# Mutating a nanobody against an AsnC/Lrp ligand-binding domain

The target is an AsnC/Lrp ligand binding domain-containing transcription regulator from unclassified Chloroflexota.

Target sequence: MGLRAYFLVTLGDHMEQHKSIDMVRQLEEMPEVDFVDPVIGRRDMVIMVVAPVTVQATANKIRAREGIKDLEVLRVVSMLEHHHPSKREPVRVLVPSSV

Starting nanobody, numbered sequentially: QVQLQESGGGLVQPGGSLRLSCAASGFTVSRYIVGWFRQAPGKEREFVAASLWRWGLTNYADSVKGRFTISTDNAKNTVYLQMNSLNSGDTAVYYCAASEYYDGGDRPADEYDYWGQGTQVTVSS

Structure prediction before any mutation:
């Protein structure tokens, strides 16, 4: 069981759409990343990170990627002793006509 | 404060084309659902098209598929509706709307939080 955090990520305003979609897949491939959820609103995605020692190294790695405008770290407070699944299914890209 | 301003309406002959614009302020169009609705006199407001640009999601009413195209210019924070092959059934006031909620389908008008004032499109011979 490692340290858990949500990363709230905003992508640059000029980032190309296909690069945004590709970034989700690339982030899901990182060992420290449990899941990536694209979202609607002031942020573009939420990342659940599980790291053995610190989430700061993972945050710095993601923050350095091209197209990341901002990354906020929300560390999880553990109030109960139980485990979540370590990985989820990858995010699926929807067909263009399904909004 | 959120504002939506439509423009580009007008009178056009059957078979013609128009491009509507929806200029937004107070939010970033690429991160929200932005859609188009239309209302003919005496009819209920009907869904036309919507997009969530950041993630490449679009949806069209069956009556406009293949004729209308929604697109986004992020630098201008503006959403467009390109309307081709217009016919008399397309005559209506067109409204731009925005929503923070997404469930994967065409959404009823009452699920949109913000609305523009509308722009008239008239197709007549």
């Amino acid at each position: 069981m490692g340290l858990r955090a949500y990363f709230l990520v905003t992508l640059g305003d000029h980032m190309e759409q296909h690069k945004s979609i590709d970034m989700v897949r690339q982030l899901e491939e990182m060992p420290e990343v449990d899941f990536v959820d694209p979202v609607i609103g002031r942020r573009d995605m939420v990342i659940m990170v599980v790291a053995p020692v610190t989430v700061q190294a993972t945050a710095n790695k993601i923050r350095a990627r091209e197209g990341i405008k901002d990354l906020e770290v929300l560390r999880v407070v553990s109030m109960l002793e139980h485990h979540h699944p370590s990985k989820r299914e990858p995010v699926r890209v929807l067909v263009p006509s399904s909004v | 404060q959120v504002q939506l301003q439509e423009s580009g309406g007008g009178l056009v002959q059957p078979g013609g084309s128009l491009r509507l614009s929806c200029a937004a302020s107070g939010f970033t169009v690429s991160r929200y659902i932005v859609g188009w609705f239309r209302q003919a006199p005496g009819k209920e407001r009907e869904f036309v098209a919507a997009s969530l640009w950041r993630w490449g999601l679009t949806n069209y009413a069956d009556s406009v598929k293949g004729r209308f195209t929604i697109s986004t210019d992020n630098a201008k924070n503006t959403v467009y509706l390109q309307m081709n092959s217009l016919n008399s059934g397309d005559t209506a006031v067109y409204y731009c709307a925005a929503s923070e909620y997404y469930d994967g389908g065409d959404r009823p008008a009452d699920e949109y939080d913000y609305w523009g004032q509308g722009t008239q499109v008239t197709v007549s011979s």

Every structure and binding outcome here is a computed prediction, and nothing has been measured.

1. With R54L and N59L applied to the starting design, our baseline, predicted binding is reduced. The binder's Arg54 forms a salt bridge with target Asp44 and hydrogen-bonds to the backbone of Gly12 and Met15. Leucine still touches Asp44 but cannot make those bonds, which likely explains the drop. Position 59 stays off the interface.

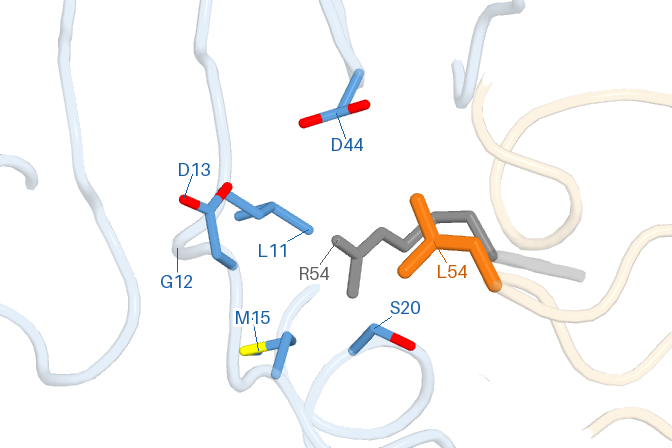
R54L near target Gly12, Met15 and Asp44, with the old side chain gray, the new one orange and target residues blue. Each close-up shows one of several predicted models, with close polar atoms joined by dashes; the text counts only contacts that most of the models share.

2. W53Y with E100Q brings no real change in predicted binding. Tyr53 gives up tryptophan's contact with target Glu16 but adds a hydrogen bond to the Gln17 backbone, and Gln100 settles against target Gly41. The binder's Arg31 loses touch with Gly41 and Arg42, so gains and losses may cancel. The baseline stays.

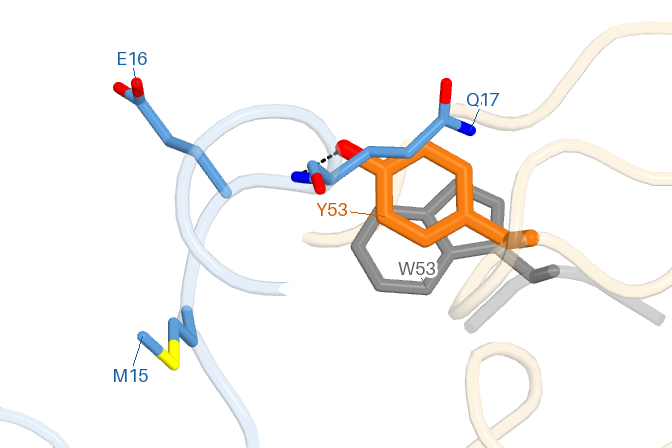
W53Y beside target Met15, Glu16 and Gln17.

3. Next to the baseline, the R31T and R54S variant is predicted to bind far worse. No reliable pose emerges. Arg31 in CDR1 normally pairs with target Asp13 and Asp44, and Arg54 in CDR2 also pairs with Asp44. Short, neutral side chains probably cannot satisfy this acidic patch.

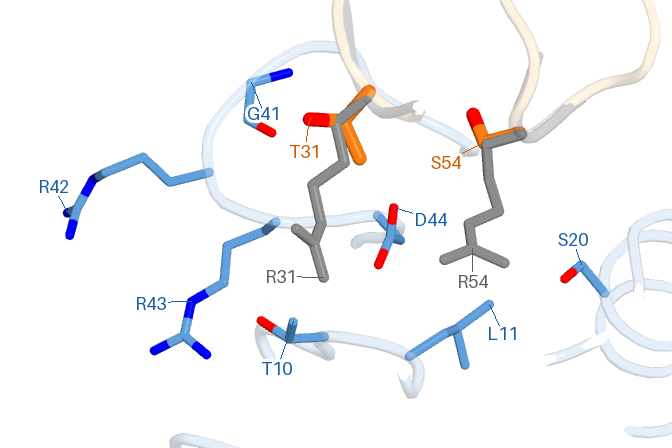
R31T and R54S, laid onto the earlier pose, near target Leu11, Ser20 and Asp44.

4. If R31A, G56E, L57I and Y102F are made, binding is likely to be much poorer. The binder again has no dependable placement. Alanine cannot supply Arg31's salt bridges or its hydrogen bond to the target's Leu11 backbone, making it a suspect, though the other mutations may contribute.

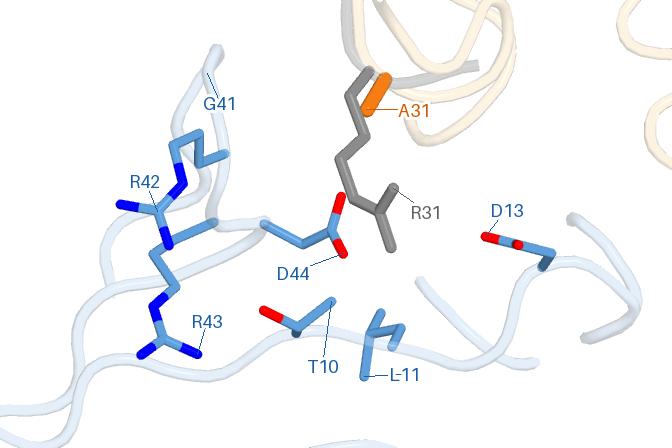
R31A near target Leu11, Asp13 and Asp44.

5. For the S51L, G56F, N59M and Y102F variant, binding probably deteriorates. Phe56 rests against target Gln17, but the pose moves, Phe102 lacks tyrosine's contact with target Ile40, and Arg31 slips off Gly41 and Arg42. Positions 51 and 59 make no lasting contact before or after.

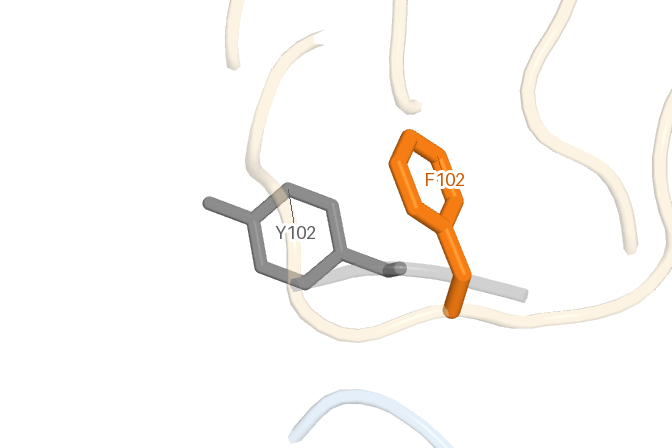
Y102F, with the old binder laid onto the new pose and no target residue near enough to draw.

6. With Y32V and R54L, affinity probably sinks below the baseline. Tyr32 lies against target Gly41 and hydrogen-bonds to the Arg42 backbone, while the smaller valine does neither. In a shifted pose, Leu54 nestles against target Leu11 and Met15, but that apparently cannot make up for the lost polar bonds.

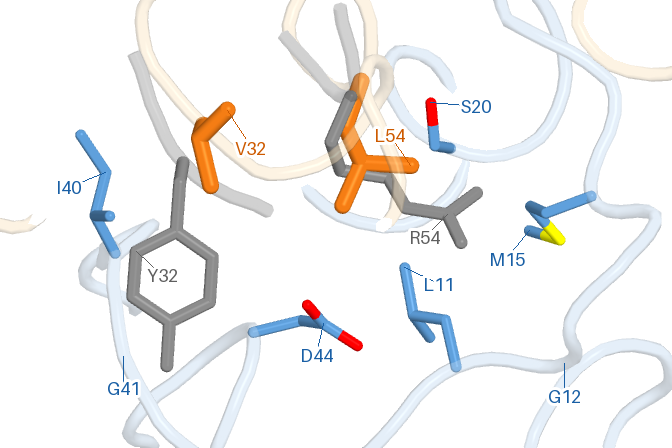
R54L and Y32V near target Leu11, Met15, Gly41 and Asp44.

7. With R31E, S99A, Y101L and Y102L applied, binding is presumably much reduced. No trustworthy pose is found. Glutamate would put a negative charge beside target Asp13 and Asp44, so repulsion is plausible. The CDR3 mutations also alter residues bordering target Ile40, so the causes cannot be separated.

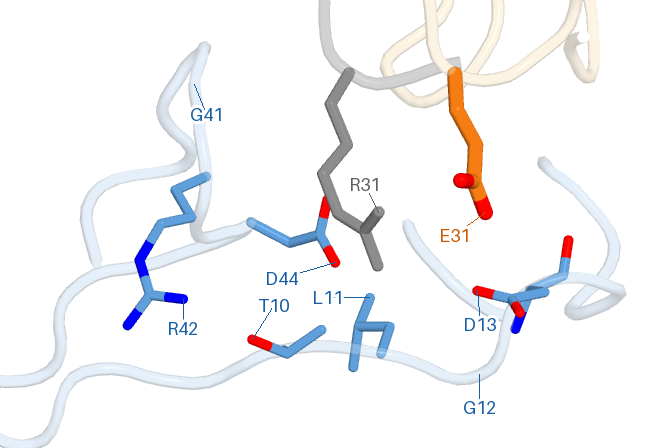
R31E near target Asp13, Arg42 and Asp44.

8. S51G, L52I, G56P and G104L leave predicted binding about level, so the baseline stays. Ile52 keeps leucine's hydrophobic contact with target Ile40, and Pro56 adds packing against Gln17 and Ile21. Positions 51 and 104 remain off the interface. The pose shifts and Arg31 leaves Gly41 and Arg42, perhaps offsetting the gains.

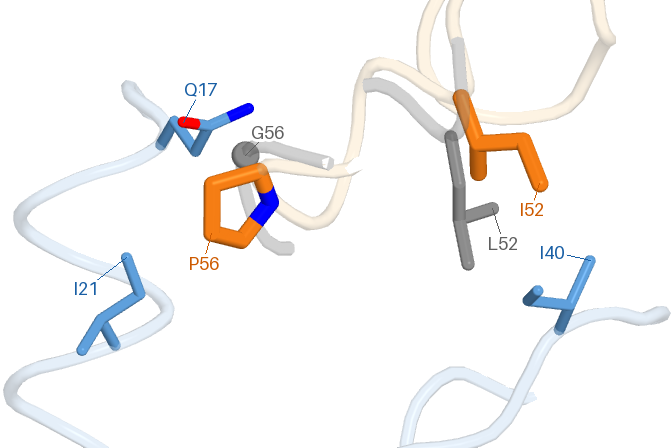
G56P and L52I beside target Gln17, Ile21 and Ile40.

9. Next to the baseline, the I33D and Y102M variant is expected to bind far worse. Ile33 and Tyr102 both lean on target Ile40. In the shifted pose, Asp33 loses that contact and Met102 only grazes it. A charged aspartate seems a poor partner for this hydrophobic side chain.

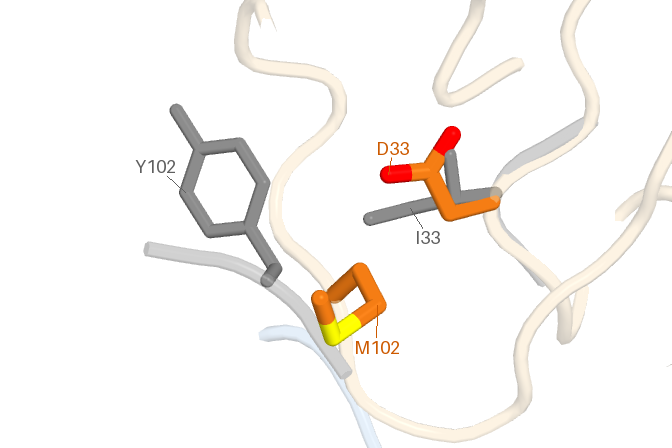
Y102M and I33D, with the old binder laid onto the new pose and no target residue near enough to draw.

10. If R31Q and G56M are made, binding is likely to be poorer. Gln31 stays against target Gly41 and Arg42 and hydrogen-bonds to Asp44, but it cannot form arginine's salt bridges. Arg54 also loses its bonds to target Met15 and Ser20. Met56's new packing against target Gln17 and Ile21 seems insufficient compensation.

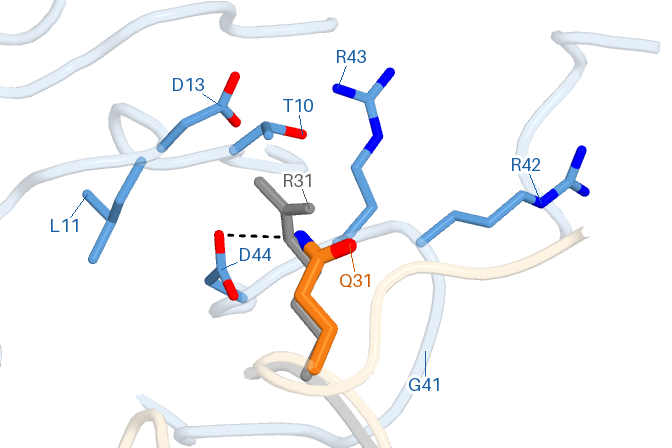
R31Q near target Asp13, Gly41, Arg42 and Asp44.

11. For the R31G and S51R variant, binding probably deteriorates sharply. The binder's position becomes uncertain. Glycine has no side chain to offer target Asp13 and Asp44, and an arginine at position 51, previously out of contact, apparently cannot stand in.

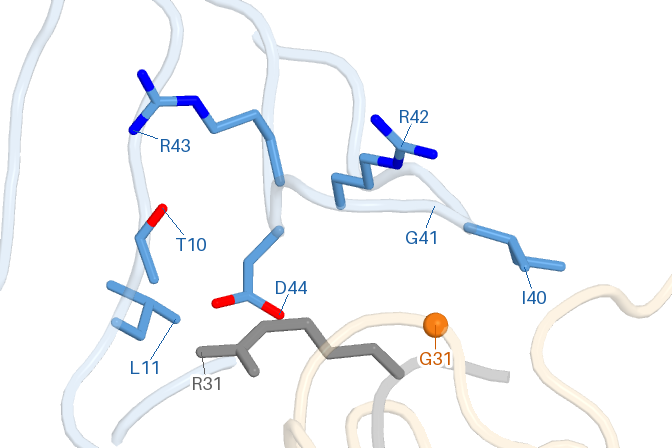
R31G near target Leu11, Gly41 and Asp44.

12. With T28S, W53Y, E100Q and E111A, affinity probably rises, and this becomes the baseline. Tyr53 and Gln100 repeat their contacts from step 2. Ser28 now touches target Asp13, whose backbone gains hydrogen bonds from the binder's Ser30 and framework Asn74, though Tyr32 leaves target Gly41. Since W53Y and E100Q alone were neutral, T28S or E111A presumably tips the balance. Ala111 makes no contact, but it removes a negative charge from a binder facing an acidic patch.

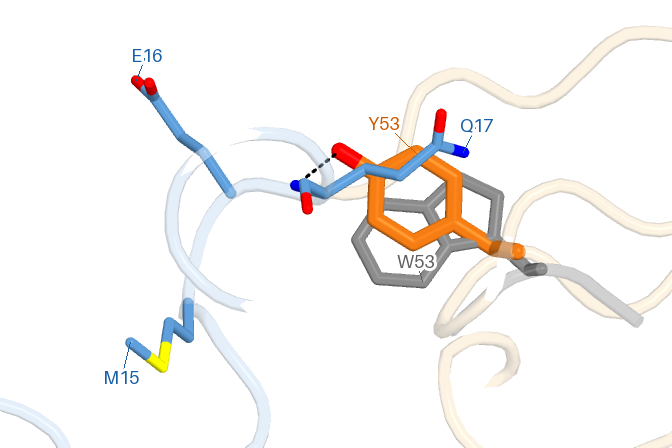
W53Y alongside target Met15, Glu16 and Gln17.

13. With R31W and Y102N applied, predicted binding is greatly reduced. The complex has no convincing pose. Tryptophan is large but lacks arginine's charge for target Asp13 and Asp44, while asparagine removes the ring that lay against target Ile40.

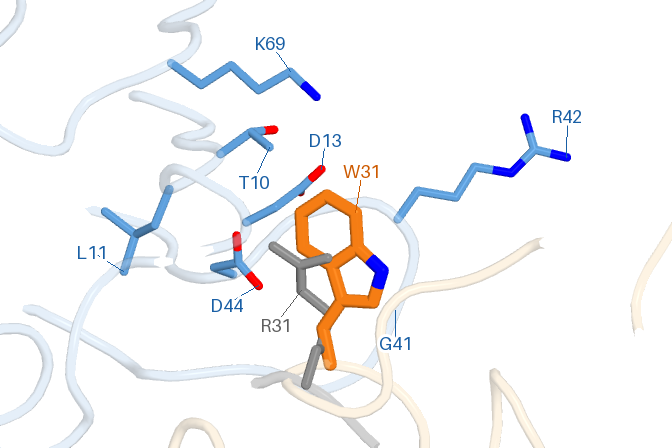
R31W near target Asp13, Arg42 and Asp44.

14. S30I, R31P, L52V and Y53W bring a large predicted setback. The pose moves, and Pro31 merely brushes the target aspartates that arginine paired with. Ile30 touches target Asp13 without serine's hydrogen bond. Val52 still meets target Ile40 and Trp53 regains Glu16, so the CDR1 mutations look the likelier cause.

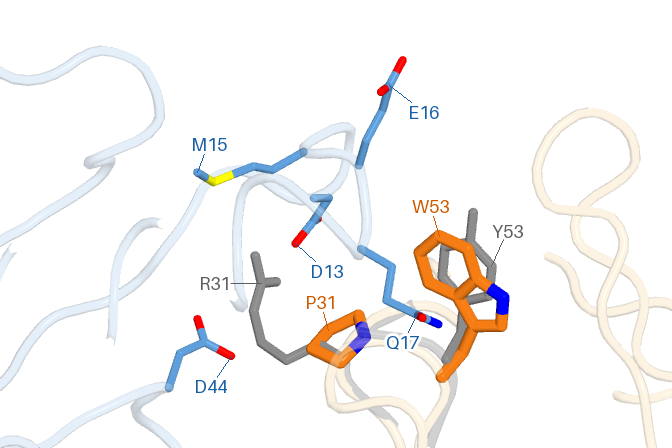
R31P and Y53W near target Asp13, Gln17 and Asp44, with the old binder laid onto the new pose.

15. Next to the baseline, the S28T and S30N variant is predicted to bind worse. Both residues keep their contacts with target Asp13, and Asn30 adds a bond to the Met15 backbone. However, the binder's Tyr53, Trp55 and Asn74 lose hydrogen bonds to the backbone of target Gln17, Val39 and Asp13, respectively. A local gain may cost more elsewhere.

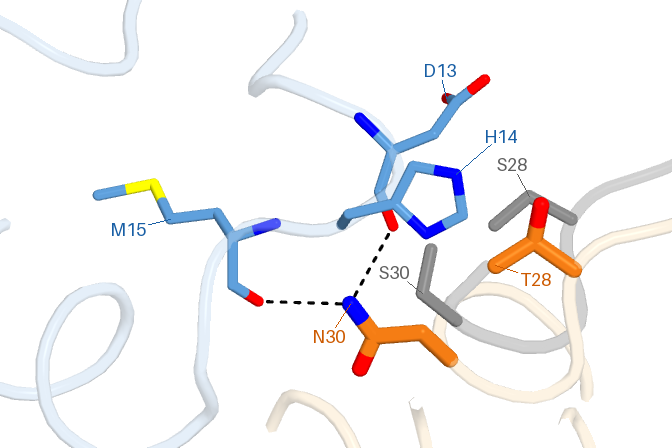
S30N and S28T beside target Asp13, His14 and Met15.

16. If L52F and G104V are made, binding is likely to be better, and both join the baseline. Phe52 takes over leucine's contact with target Ile40, while Tyr102 eases away from it. The larger ring may cover Ile40 better, or the noncontacting Val104 may steady CDR3. Neither is tested alone.

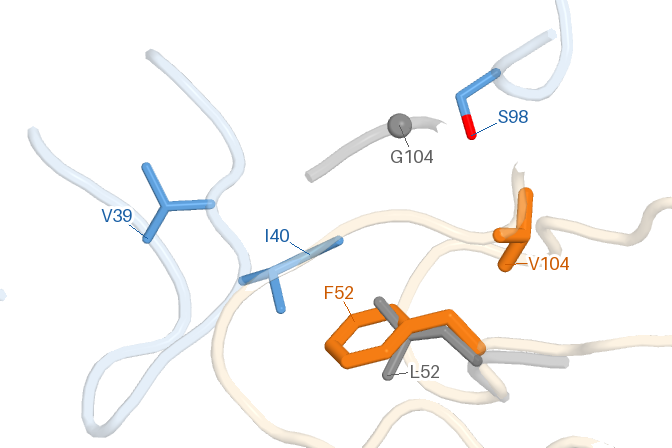
L52F and G104V with target Val39, Ile40 and Ser98.

17. For the S99R and Y102G variant, binding probably improves, so both are carried forward. Arg99 has no lasting target contact, and position 102 only skims target Ile40 before and after. Arg54 recovers its hydrogen bond to the target's Met15 backbone, but the mutated residues' own contacts do not explain the gain.

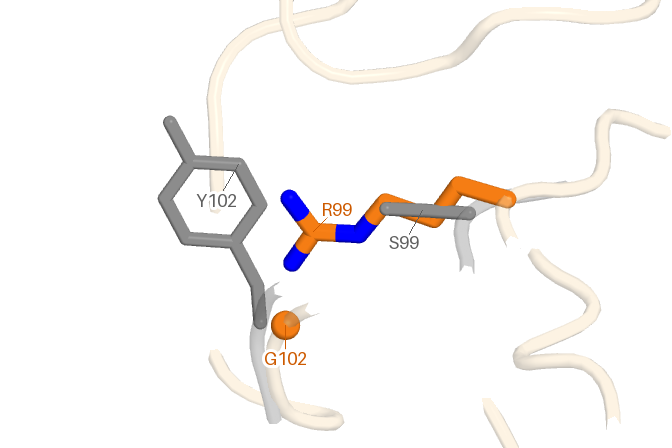
Y102G and S99R, with no target residue near enough to draw.

18. With S28D, R54I, Q100N and Y101R, affinity probably sinks far below the baseline. Ile54 forfeits the salt bridge to target Asp44, and Asp28 brings a like charge close to target Asp13. Arg101 abandons tyrosine's packing against target Gly41 and Arg42. New hydrogen bonds from Asp28 to target His14 and from Asn100 to Gly41 apparently fall short of repaying these losses.

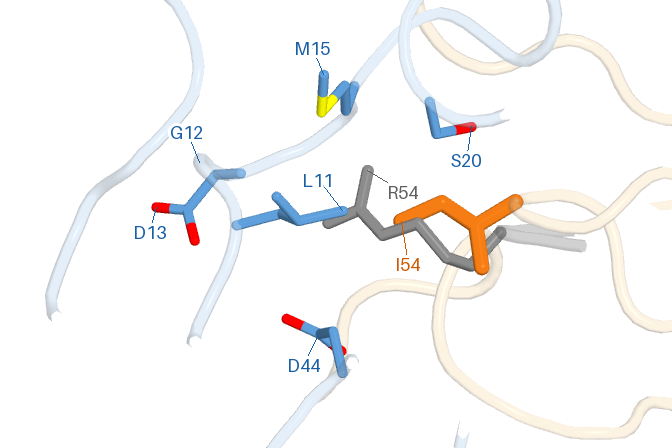
R54I near target Leu11, Ser20 and Asp44.

19. With I33V and G102P applied, binding is presumably much reduced. The shorter Val33 hardly reaches target Ile40, and Arg31 loses its packing against target Gly41 and Arg42. Pro102 skims Ile40 as glycine did, though its rigid backbone may distort CDR3.

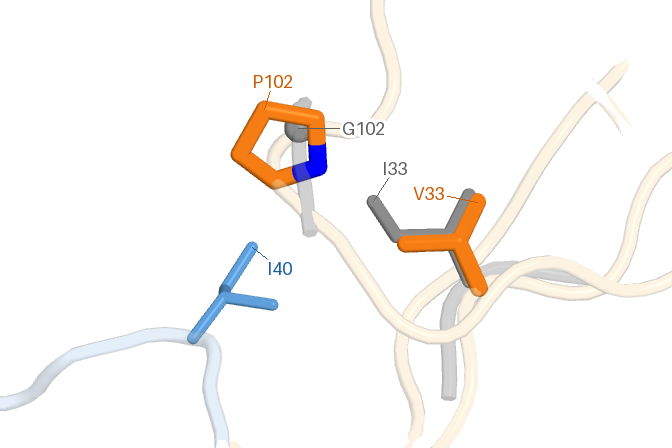
G102P and I33V beside target Ile40.

The best design comes from step 17 and carries T28S, L52F, W53Y, S99R, E100Q, Y102G, G104V and E111A. It is predicted to bind far better than the start, with a confidently modelled interface.

Final sequence: QVQLQESGGGLVQPGGSLRLSCAASGFSVSRYIVGWFRQAPGKEREFVAASFYRWGLTNYADSVKGRFTISTDNAKNTVYLQMNSLNSGDTAVYYCAARQYGDVGDRPADAYDYWGQGTQVTVSS

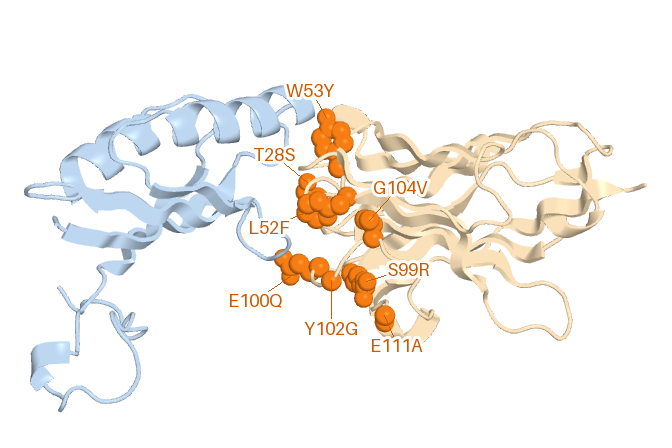
The final complex, with the target pale blue, the binder pale orange and side chains that differ from the start as orange spheres.

So what does this target want? Above all, the predictions favor arginines at binder positions 31 and 54, which pair with the target's acidic patch at Asp13 and Asp44 and hydrogen-bond to nearby backbone. Every variant replacing either fares worse, although each also carries other mutations.

They also favor hydrophobic cover for target Ile40, supplied by Ile33 and Phe52. Trp55, never mutated, lies against target Ile21, Val24 and Pro38. Tyrosine or tryptophan at binder position 53 suits target Gln17, while Gln100 and Tyr101 rest along the target's Gly41–Arg42 loop. Small polar serines at binder positions 28 and 30 fit beside target Asp13, and position 102 can do without a ring once the later mutations are in place.

The predictions argue against removing either key arginine, placing acidic side chains near the target's aspartates, or shortening or charging position 33. Extra contacts with the target's Gln17–Ile21 helix through position 56 bring no predicted gain in the combinations tried.